User: The target is a bacterial anti-sigma factor antagonist: MEFTDRTEQGVTVVLAKGQRLDAAAAPRLKAHMVDLIQAGGQRFVLNLEQVDFMDSSGLASLMSSMKTLGGRGEMAVCCLGEKVRKLFAITRLDRGVFRIFETEAEAVSTLAAGPRTG

The starting design is a 74-residue minibinder: RPRFRFPRARGGPRARIVNELYSTAEEIVELDPDADPAFFRRQFDGLRFDPDSDESLERFQDGLRDVILEILRR

Structure prediction before any mutation:
């Protein structure tokens, strides 16, 4: 799995290019996010539209990236497939941990508008 | 070698859900190598699944979320 990024309205959009965000992909996601955070990125949207499988290792890499970002910024996810959405629901990461959007456009426009309440 | 593992629950649809949660919690513990493993053990011990209690799954899910939020704050 590969990761690409671009900036849209001051928001860094990271696209996961592949179907499986698992133990093999997780370190690559983390390394990509660390590089972007160290380069000064503060607002991130991870687009998972191509991902139809995620396991606990993939979820772990998202959490690790979020921890690296800390209070200096925000990370959202968008375009979750059914299996991935189930994983977020059963862990309750969709309840106050991650901001989850149906579309990339919605996620970008929301994060570009600046800070929000919760 | 994982720093923490839950013993797996047996039988039934609730056991399947619980074991998915256990796997997730085990991976979350591995995300934070700087955290004190004793902290996680204390948090997770208080969240033990009780197959005789309909409410124990909800308490475990909420407790896991609270541990996740604590990891993110550190």
């Amino acid at each position: 799995m590969e990761f690409t990024d671009r900036t849209e309205q001051g928001v860094t959009v990271v696209l996961a290019k592949g179907q499986r965000l698992d133990a093999a992909a997780a370190p690559r996601l983390k390394a990509h996010m660390v590089d972007l955070i160290q380069a000064g990125g503060q607002r991130f949207v991870l687009n998972l539209e191509q991902v139809d499988f995620m396991d606990s290792s993939g979820l772990a890499s998202l959490m690790s990236s979020m921890k690296t970002l800390g209070g200096r910024g925000e990370m959202a996810v968008c375009c979750l497939g059914e299996k991935v959405r189930k994983l977020f629901a059963i862990t309750r990461l969709d309840r106050g941990v991650f901001r989850i959007f149906e579309t990339e456009a919605e996620a970008v426009s929301t994060l570009a508008a600046g800070p929000r309440t919760g | 070698r994982p720093r923490f593992r839950f013993p797996r629950a047996r039988g039934g649809p609730r056991a399947r859900i619980v074991n998915e949660l256990y796997s997730t919690a085990e991976e979350i513990v591995e995300l934070d190598p700087d955290a004190d493993p004793a902290f996680f053990r204390r948090q997770f011990d208080g969240l033990r699944f009780d197959p005789d209690s309909d409410e124990s799954l909800e308490r475990f899910q909420d407790g896991l979320r609270d541990v996740i939020l604590e990891i993110l704050r550190r």

How does it sit on the target?

Expert: It uses its first and third helices. From the first, Leu21 rests on the target's Ile90 and Thr91, Glu27 hydrogen-bonds to its Ser57, and Leu31 lies against its Ala60 and Met63. From the third, Gln61, Asp62 and Arg65 gather around the target's Arg92, while Ile68 and Leu72 meet its Met63. All structures and binding outcomes here come from computation, not measurement.

User: Would Leu31Lys hurt the binder's grip on the target?

Expert: Yes, it is predicted to weaken binding. Leu31 sits against the target's Ala60 and Met63, both nonpolar, so a charged lysine is probably a poor match. The variant has no reliable modelled pose, which leaves its contacts unknown. The starting design stays.

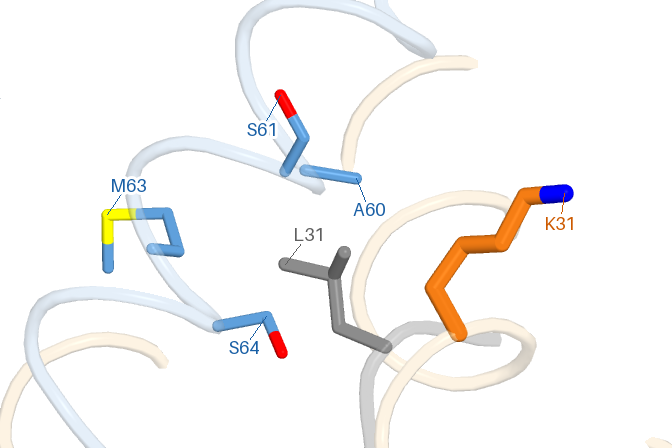
Leu31Lys, with the old side chain in gray, the new one in orange, and the target's Ala60, Ser61, Met63 and Ser64 in blue. In every panel, a dashed line is a polar contact in that particular model; the text follows the consensus of the predictions, so the two can differ.

User: Which direction does binding move with Arg65Glu?

Expert: Downward, in the prediction, so Arg65 stays. This third-helix arginine lies against the target's Arg92. Glutamate might seem a natural partner for that positive charge, but the variant cannot be placed on the target with any certainty. Arginine's long side chain may supply packing that the shorter glutamate cannot.

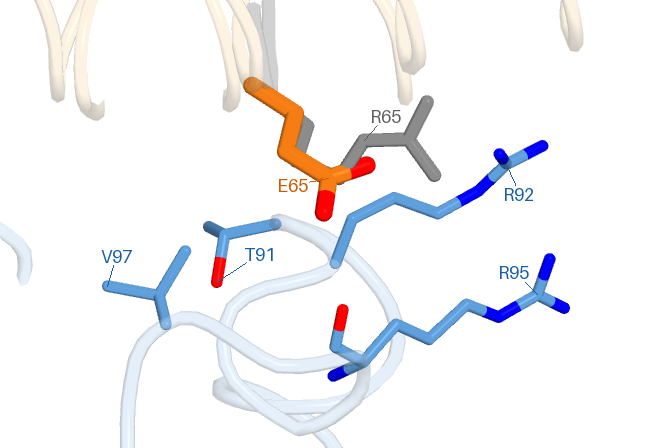
Arg65Glu beside the target's Thr91, Arg92, Arg95 and Val97.

User: Does Ile68Leu improve recognition of the target?

Expert: No, predicted recognition is about the same. Both side chains reach from the third helix to the target's Met63 and Leu93, suggesting that this greasy patch accepts either shape. Ile68 is kept.

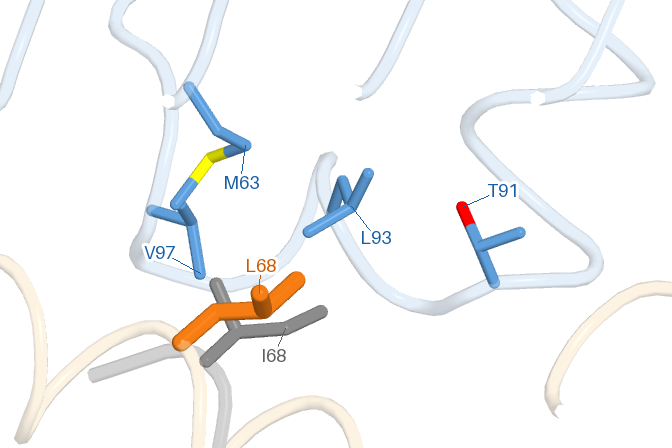
Ile68Leu with the target's Met63, Thr91, Leu93 and Val97.

User: Would one expect Ile71Tyr to bind less well than the best design so far?

Expert: No, one would expect far better binding. Ile71, near the end of the third helix, makes only a backbone hydrogen bond to the target's Lys67. Tyrosine keeps that bond and also packs against the lysine, plausibly because a flat ring suits its long hydrocarbon stem. Elsewhere, the binder's Leu64 gains contact with the target's Thr91 and its Arg65 with the target's Arg95, while its Leu21 leaves the target's Ile90. Tyr71 is carried forward.

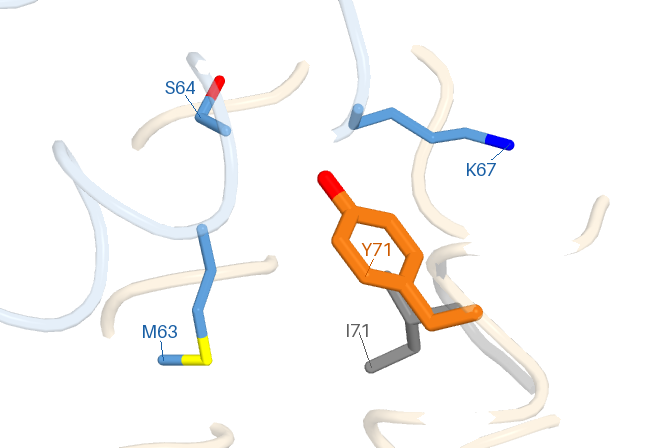
Ile71Tyr near the target's Met63, Ser64 and Lys67.

User: Would Glu27Ala together with Gln61Val loosen the binder's grip?

Expert: Yes, the pair is predicted to weaken binding. In the first helix, Glu27 rests on the target's Ser56 and Ser57 and hydrogen-bonds to the latter, whereas alanine only grazes them. In the third, Gln61 hydrogen-bonds to the target's Arg92 and Ile90 backbone, whereas valine just leans on the target's Thr91 and Arg92. The lost polar contacts may outweigh gains elsewhere, including a salt bridge from the binder's Glu58 to the target's Arg92. Neither substitution can be blamed alone, and both are dropped.

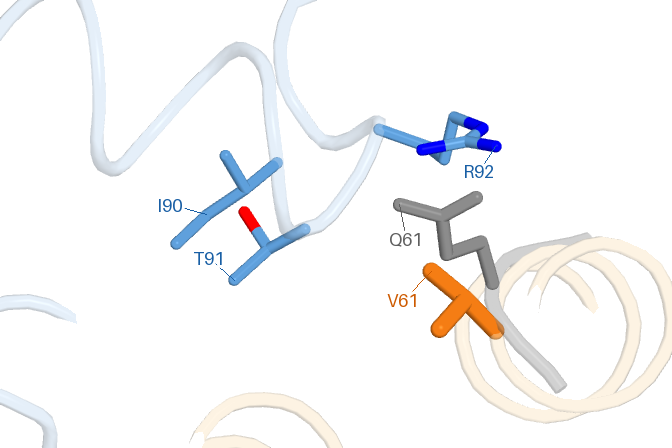
Gln61Val with the target's Ile90, Thr91 and Arg92.

User: Which way does binding go with Thr24Trp?

Expert: Sharply downward, as modelled. Thr24, in the first helix, only skims the target. Tryptophan presses on the target's Leu59, Ala60, Met63, Thr91 and Leu93, but the binder's Glu20, Leu64 and Ile68 lose their respective contacts with the target's Leu87, Thr91 and Leu93. The large ring probably acts as a wedge, making its own contacts at its neighbours' expense. Thr24 stays.

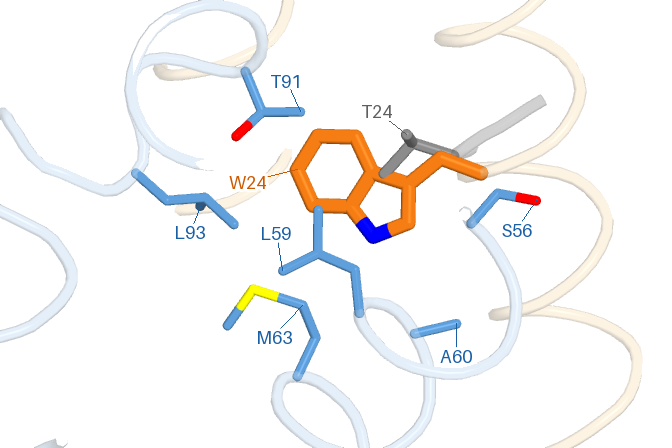
Thr24Trp among the target's Ser56, Leu59, Ala60, Met63, Thr91 and Leu93.

User: Does Asp62Glu confer better recognition?

Expert: No, computed recognition is essentially unaffected. Asp62, in the third helix, forms a salt bridge with the target's Arg92, while the longer glutamate hardly meets that residue. The bridge seems to contribute little, perhaps because water competes for both charges. The design keeps Asp62.

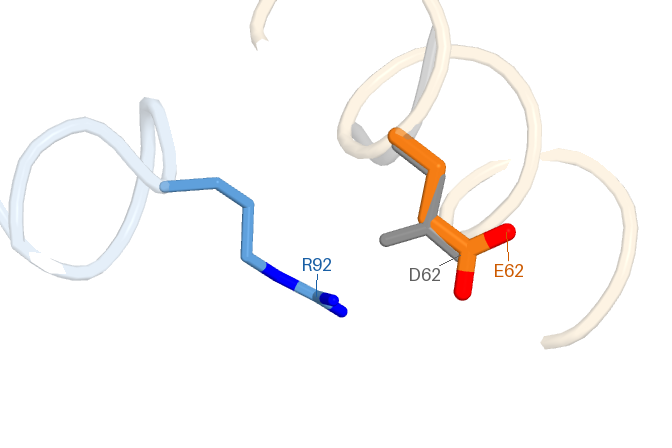
Asp62Glu and the target's Arg92.

User: Should one anticipate weaker binding from Leu64Phe than from the best design so far?

Expert: No, stronger binding is anticipated. Leu64, in the third helix, touches the target's Thr91, and phenylalanine extends to its Leu93 as well. The larger ring probably covers this nonpolar patch more fully. The binder's Leu31 also picks up the target's Pro27, though its Ile68 lets go of the target's Val97. Phe64 joins Tyr71 in the best design so far.

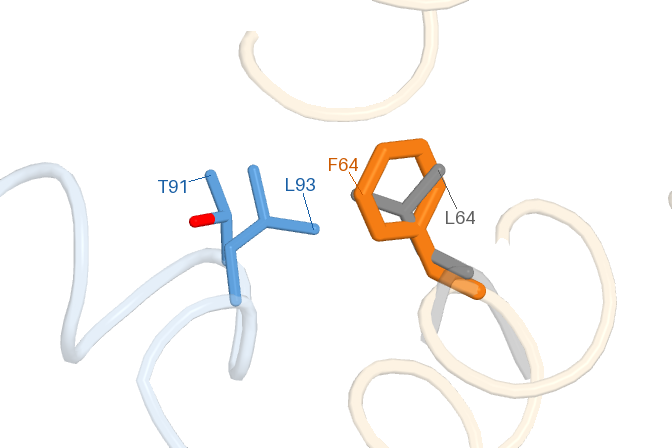
Leu64Phe beside the target's Thr91 and Leu93.

User: Would Thr24Leu hurt the binder's hold?

Expert: Yes, the predicted hold is weaker. Leucine settles against the target's Ser56, Leu59 and Ala60, which threonine only brushes, but the binder's Phe64 loses the target's Leu93. As with tryptophan, extra bulk here appears to disturb the third helix's packing, though the penalty is smaller. The substitution is not kept.

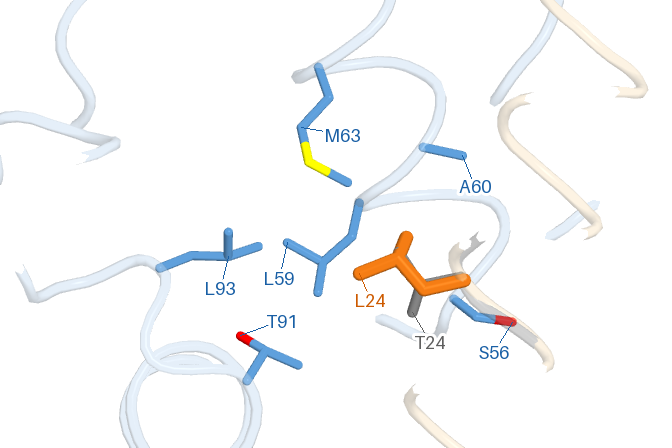
Thr24Leu with the target's Ser56, Leu59, Ala60, Met63, Thr91 and Leu93.

User: Where does binding move with Glu20Ser?

Expert: Nowhere much; the prediction stays flat. Glu20, in the first helix, has only glancing contact with the target's Ser56, Leu87 and Ile90, and serine just brushes the first of these, so there is probably little to lose. The binder's Leu31 gains a backbone hydrogen bond to the target's Lys30, while its Glu27 loses the bond to the target's Ser57. The best design so far is unchanged.

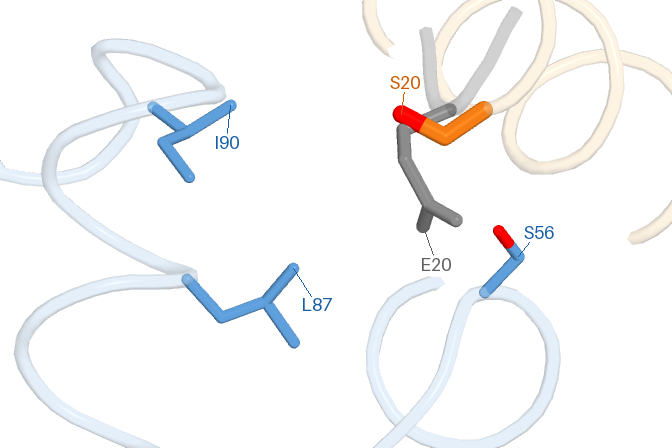
Glu20Ser near the target's Ser56, Leu87 and Ile90.

User: Do Glu20Leu and Thr24Val together improve recognition?

Expert: Yes, predicted recognition improves. Both first-helix positions go from glancing contact to real packing, Leu20 on the target's Leu87 and Val24 on its Ser56. The binder's Ile17 also meets the target's Ile90, its Ile68 regains the target's Val97, and its Leu31 makes a backbone hydrogen bond to the target's Lys30. Leucine plausibly suits a nonpolar partner better than glutamate does, and valine replaces threonine's hydroxyl with a methyl at nearly the same size. The credit cannot be divided between them, and both are carried forward.

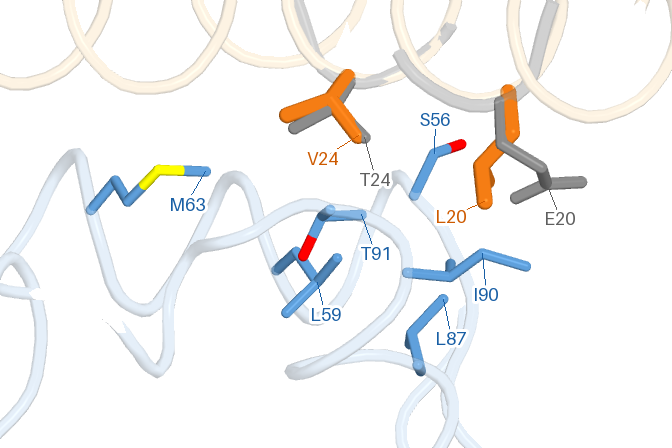
Glu20Leu and Thr24Val with the target's Ser56, Leu59, Met63, Leu87, Ile90 and Thr91.

User: Would one expect Phe64Thr with Tyr71Asp to bind less well than the best design so far?

Expert: Yes, weaker binding is expected. Phe64 covers the target's Thr91 and Leu93, whereas threonine finds no lasting contact. Asp71 trades tyrosine's packing on the target's Lys67 for a salt bridge and a backbone hydrogen bond, and the binder's Asp32 pairs with that lysine too. Charge pairing apparently fails to repay the loss of both rings, although the separate effects are unknown. Phe64 and Tyr71 stay.

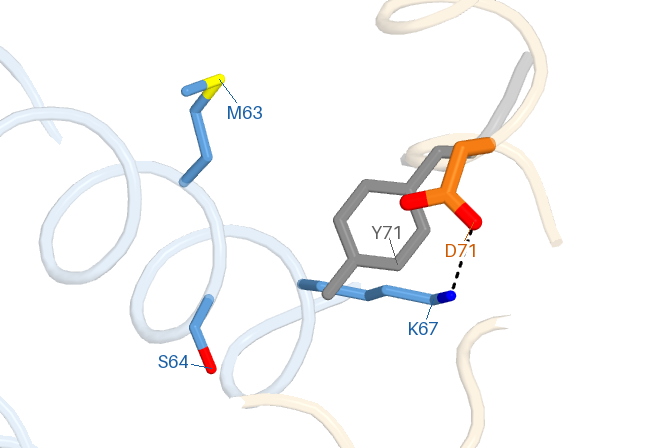
Tyr71Asp beside the target's Met63, Ser64 and Lys67.

User: Would Leu21Tyr cost the binder any grip?

Expert: Yes, modelled binding weakens, so Leu21 stays. Either residue reaches from the first helix to the target's Thr91, and tyrosine adds a hydrogen bond to its Ile90 backbone. The binder's Leu20 and Val24 gain packing too, so the contacts do not explain the decline.

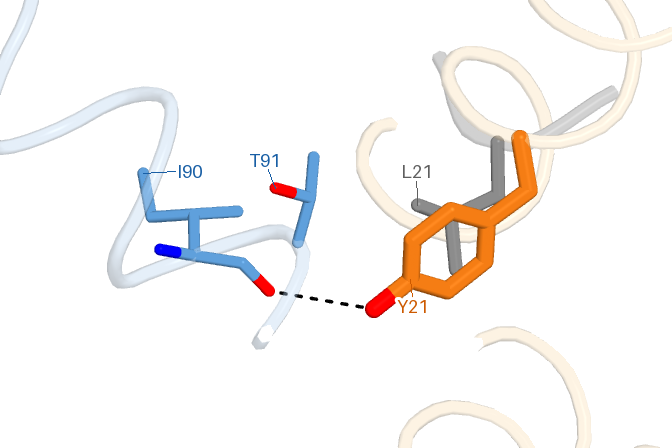
Leu21Tyr with the target's Ile90 and Thr91.

User: Which direction does binding take with Asp62Ala plus Leu69Arg?

Expert: It stays about level in the prediction. Alanine gives up the salt bridge to the target's Arg92, again suggesting that the bridge is dispensable. Further along the third helix, Arg69 rests on the target's Val97 as leucine does, probably through its hydrocarbon stem. Neither substitution is adopted.

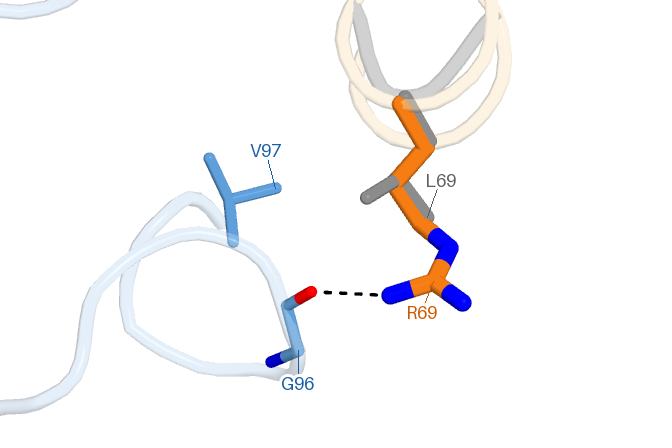
Leu69Arg near the target's Gly96 and Val97.

User: Does Leu21Met give better recognition of the target?

Expert: No, predicted recognition is much the same. Methionine keeps leucine's contact with the target's Thr91. The binder's Leu20 now reaches that threonine too, and its Val24 meets the target's Leu59, without clear benefit. A flexible nonpolar chain may fit here more easily than tyrosine's rigid ring. Leu21 is retained.

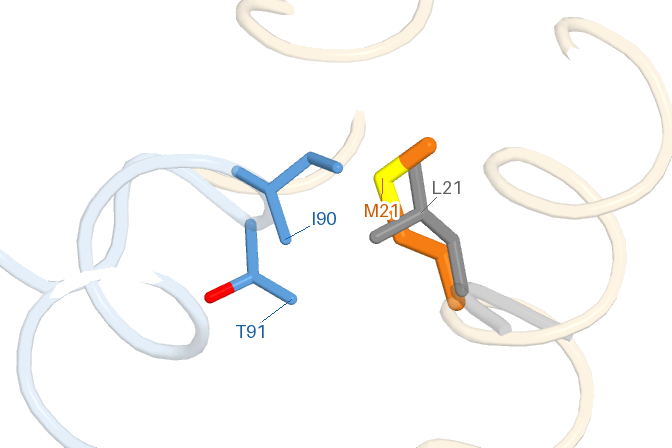
Leu21Met beside the target's Ile90 and Thr91.

User: Would one anticipate Leu69Arg alone binding less well than the best design so far?

Expert: No, comparable binding is anticipated. Arginine preserves the contact with the target's Val97 and adds a hydrogen bond to its Gly96 backbone, while the binder's Arg65 loses the target's Arg95. The gain and loss may offset each other. Leu69 stays.

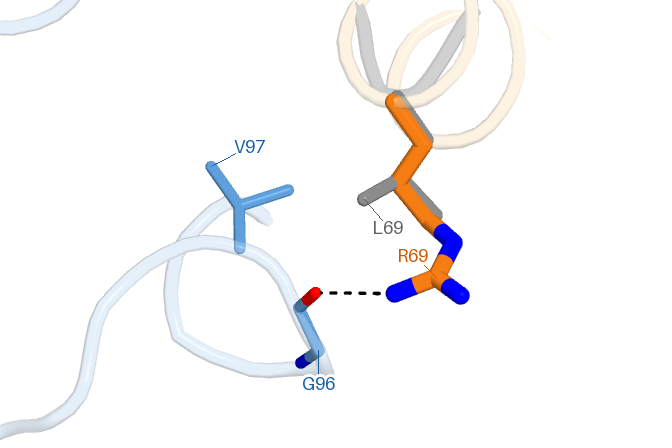
Leu69Arg with the target's Gly96 and Val97.

User: Which design is best overall?

Expert: The one carrying Glu20Leu, Thr24Val, Leu64Phe and Ile71Tyr. It is predicted to bind far better than the starting design, and its interface is modelled with confidence.

Its sequence is: RPRFRFPRARGGPRARIVNLLYSVAEEIVELDPDADPAFFRRQFDGLRFDPDSDESLERFQDGFRDVILEYLRR

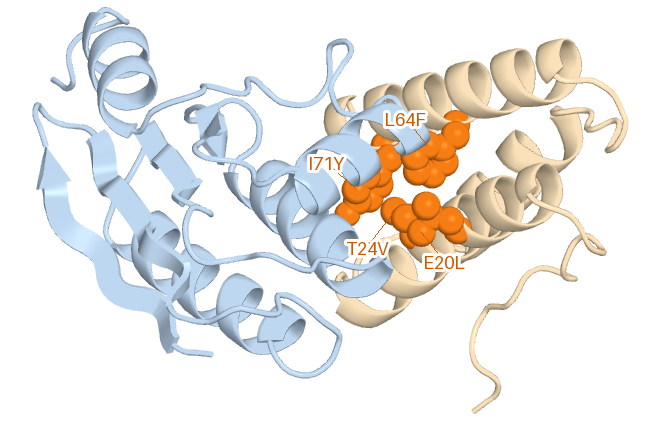
The whole final complex, with the target in pale blue, the binder in pale orange, and the side chains that differ from the start as orange spheres.

User: What does this target want from a binder?

Expert: The predictions favor nonpolar packing sized to each site. On the binder's third helix, that means tyrosine at 71 against the target's Lys67, phenylalanine at 64 over its Thr91 and Leu93, and isoleucine or leucine at 68 on its Met63 and Leu93. On the first helix, they favor leucine at 20 paired with valine at 24, leucine or methionine at 21, and leucine at 31. They also favor keeping the binder's Arg65 and its polar pair, Glu27 and Gln61, while positions 62 and 69 tolerate the changes tried.

They disfavor leucine and especially tryptophan at 24, tyrosine at 21, lysine at 31, glutamate at 65, and replacing the rings at 64 and 71 together with small polar side chains. An added hydrogen bond or salt bridge does not guarantee better predicted binding, and added bulk is best avoided where it costs neighbouring residues their contact with the target's Leu93.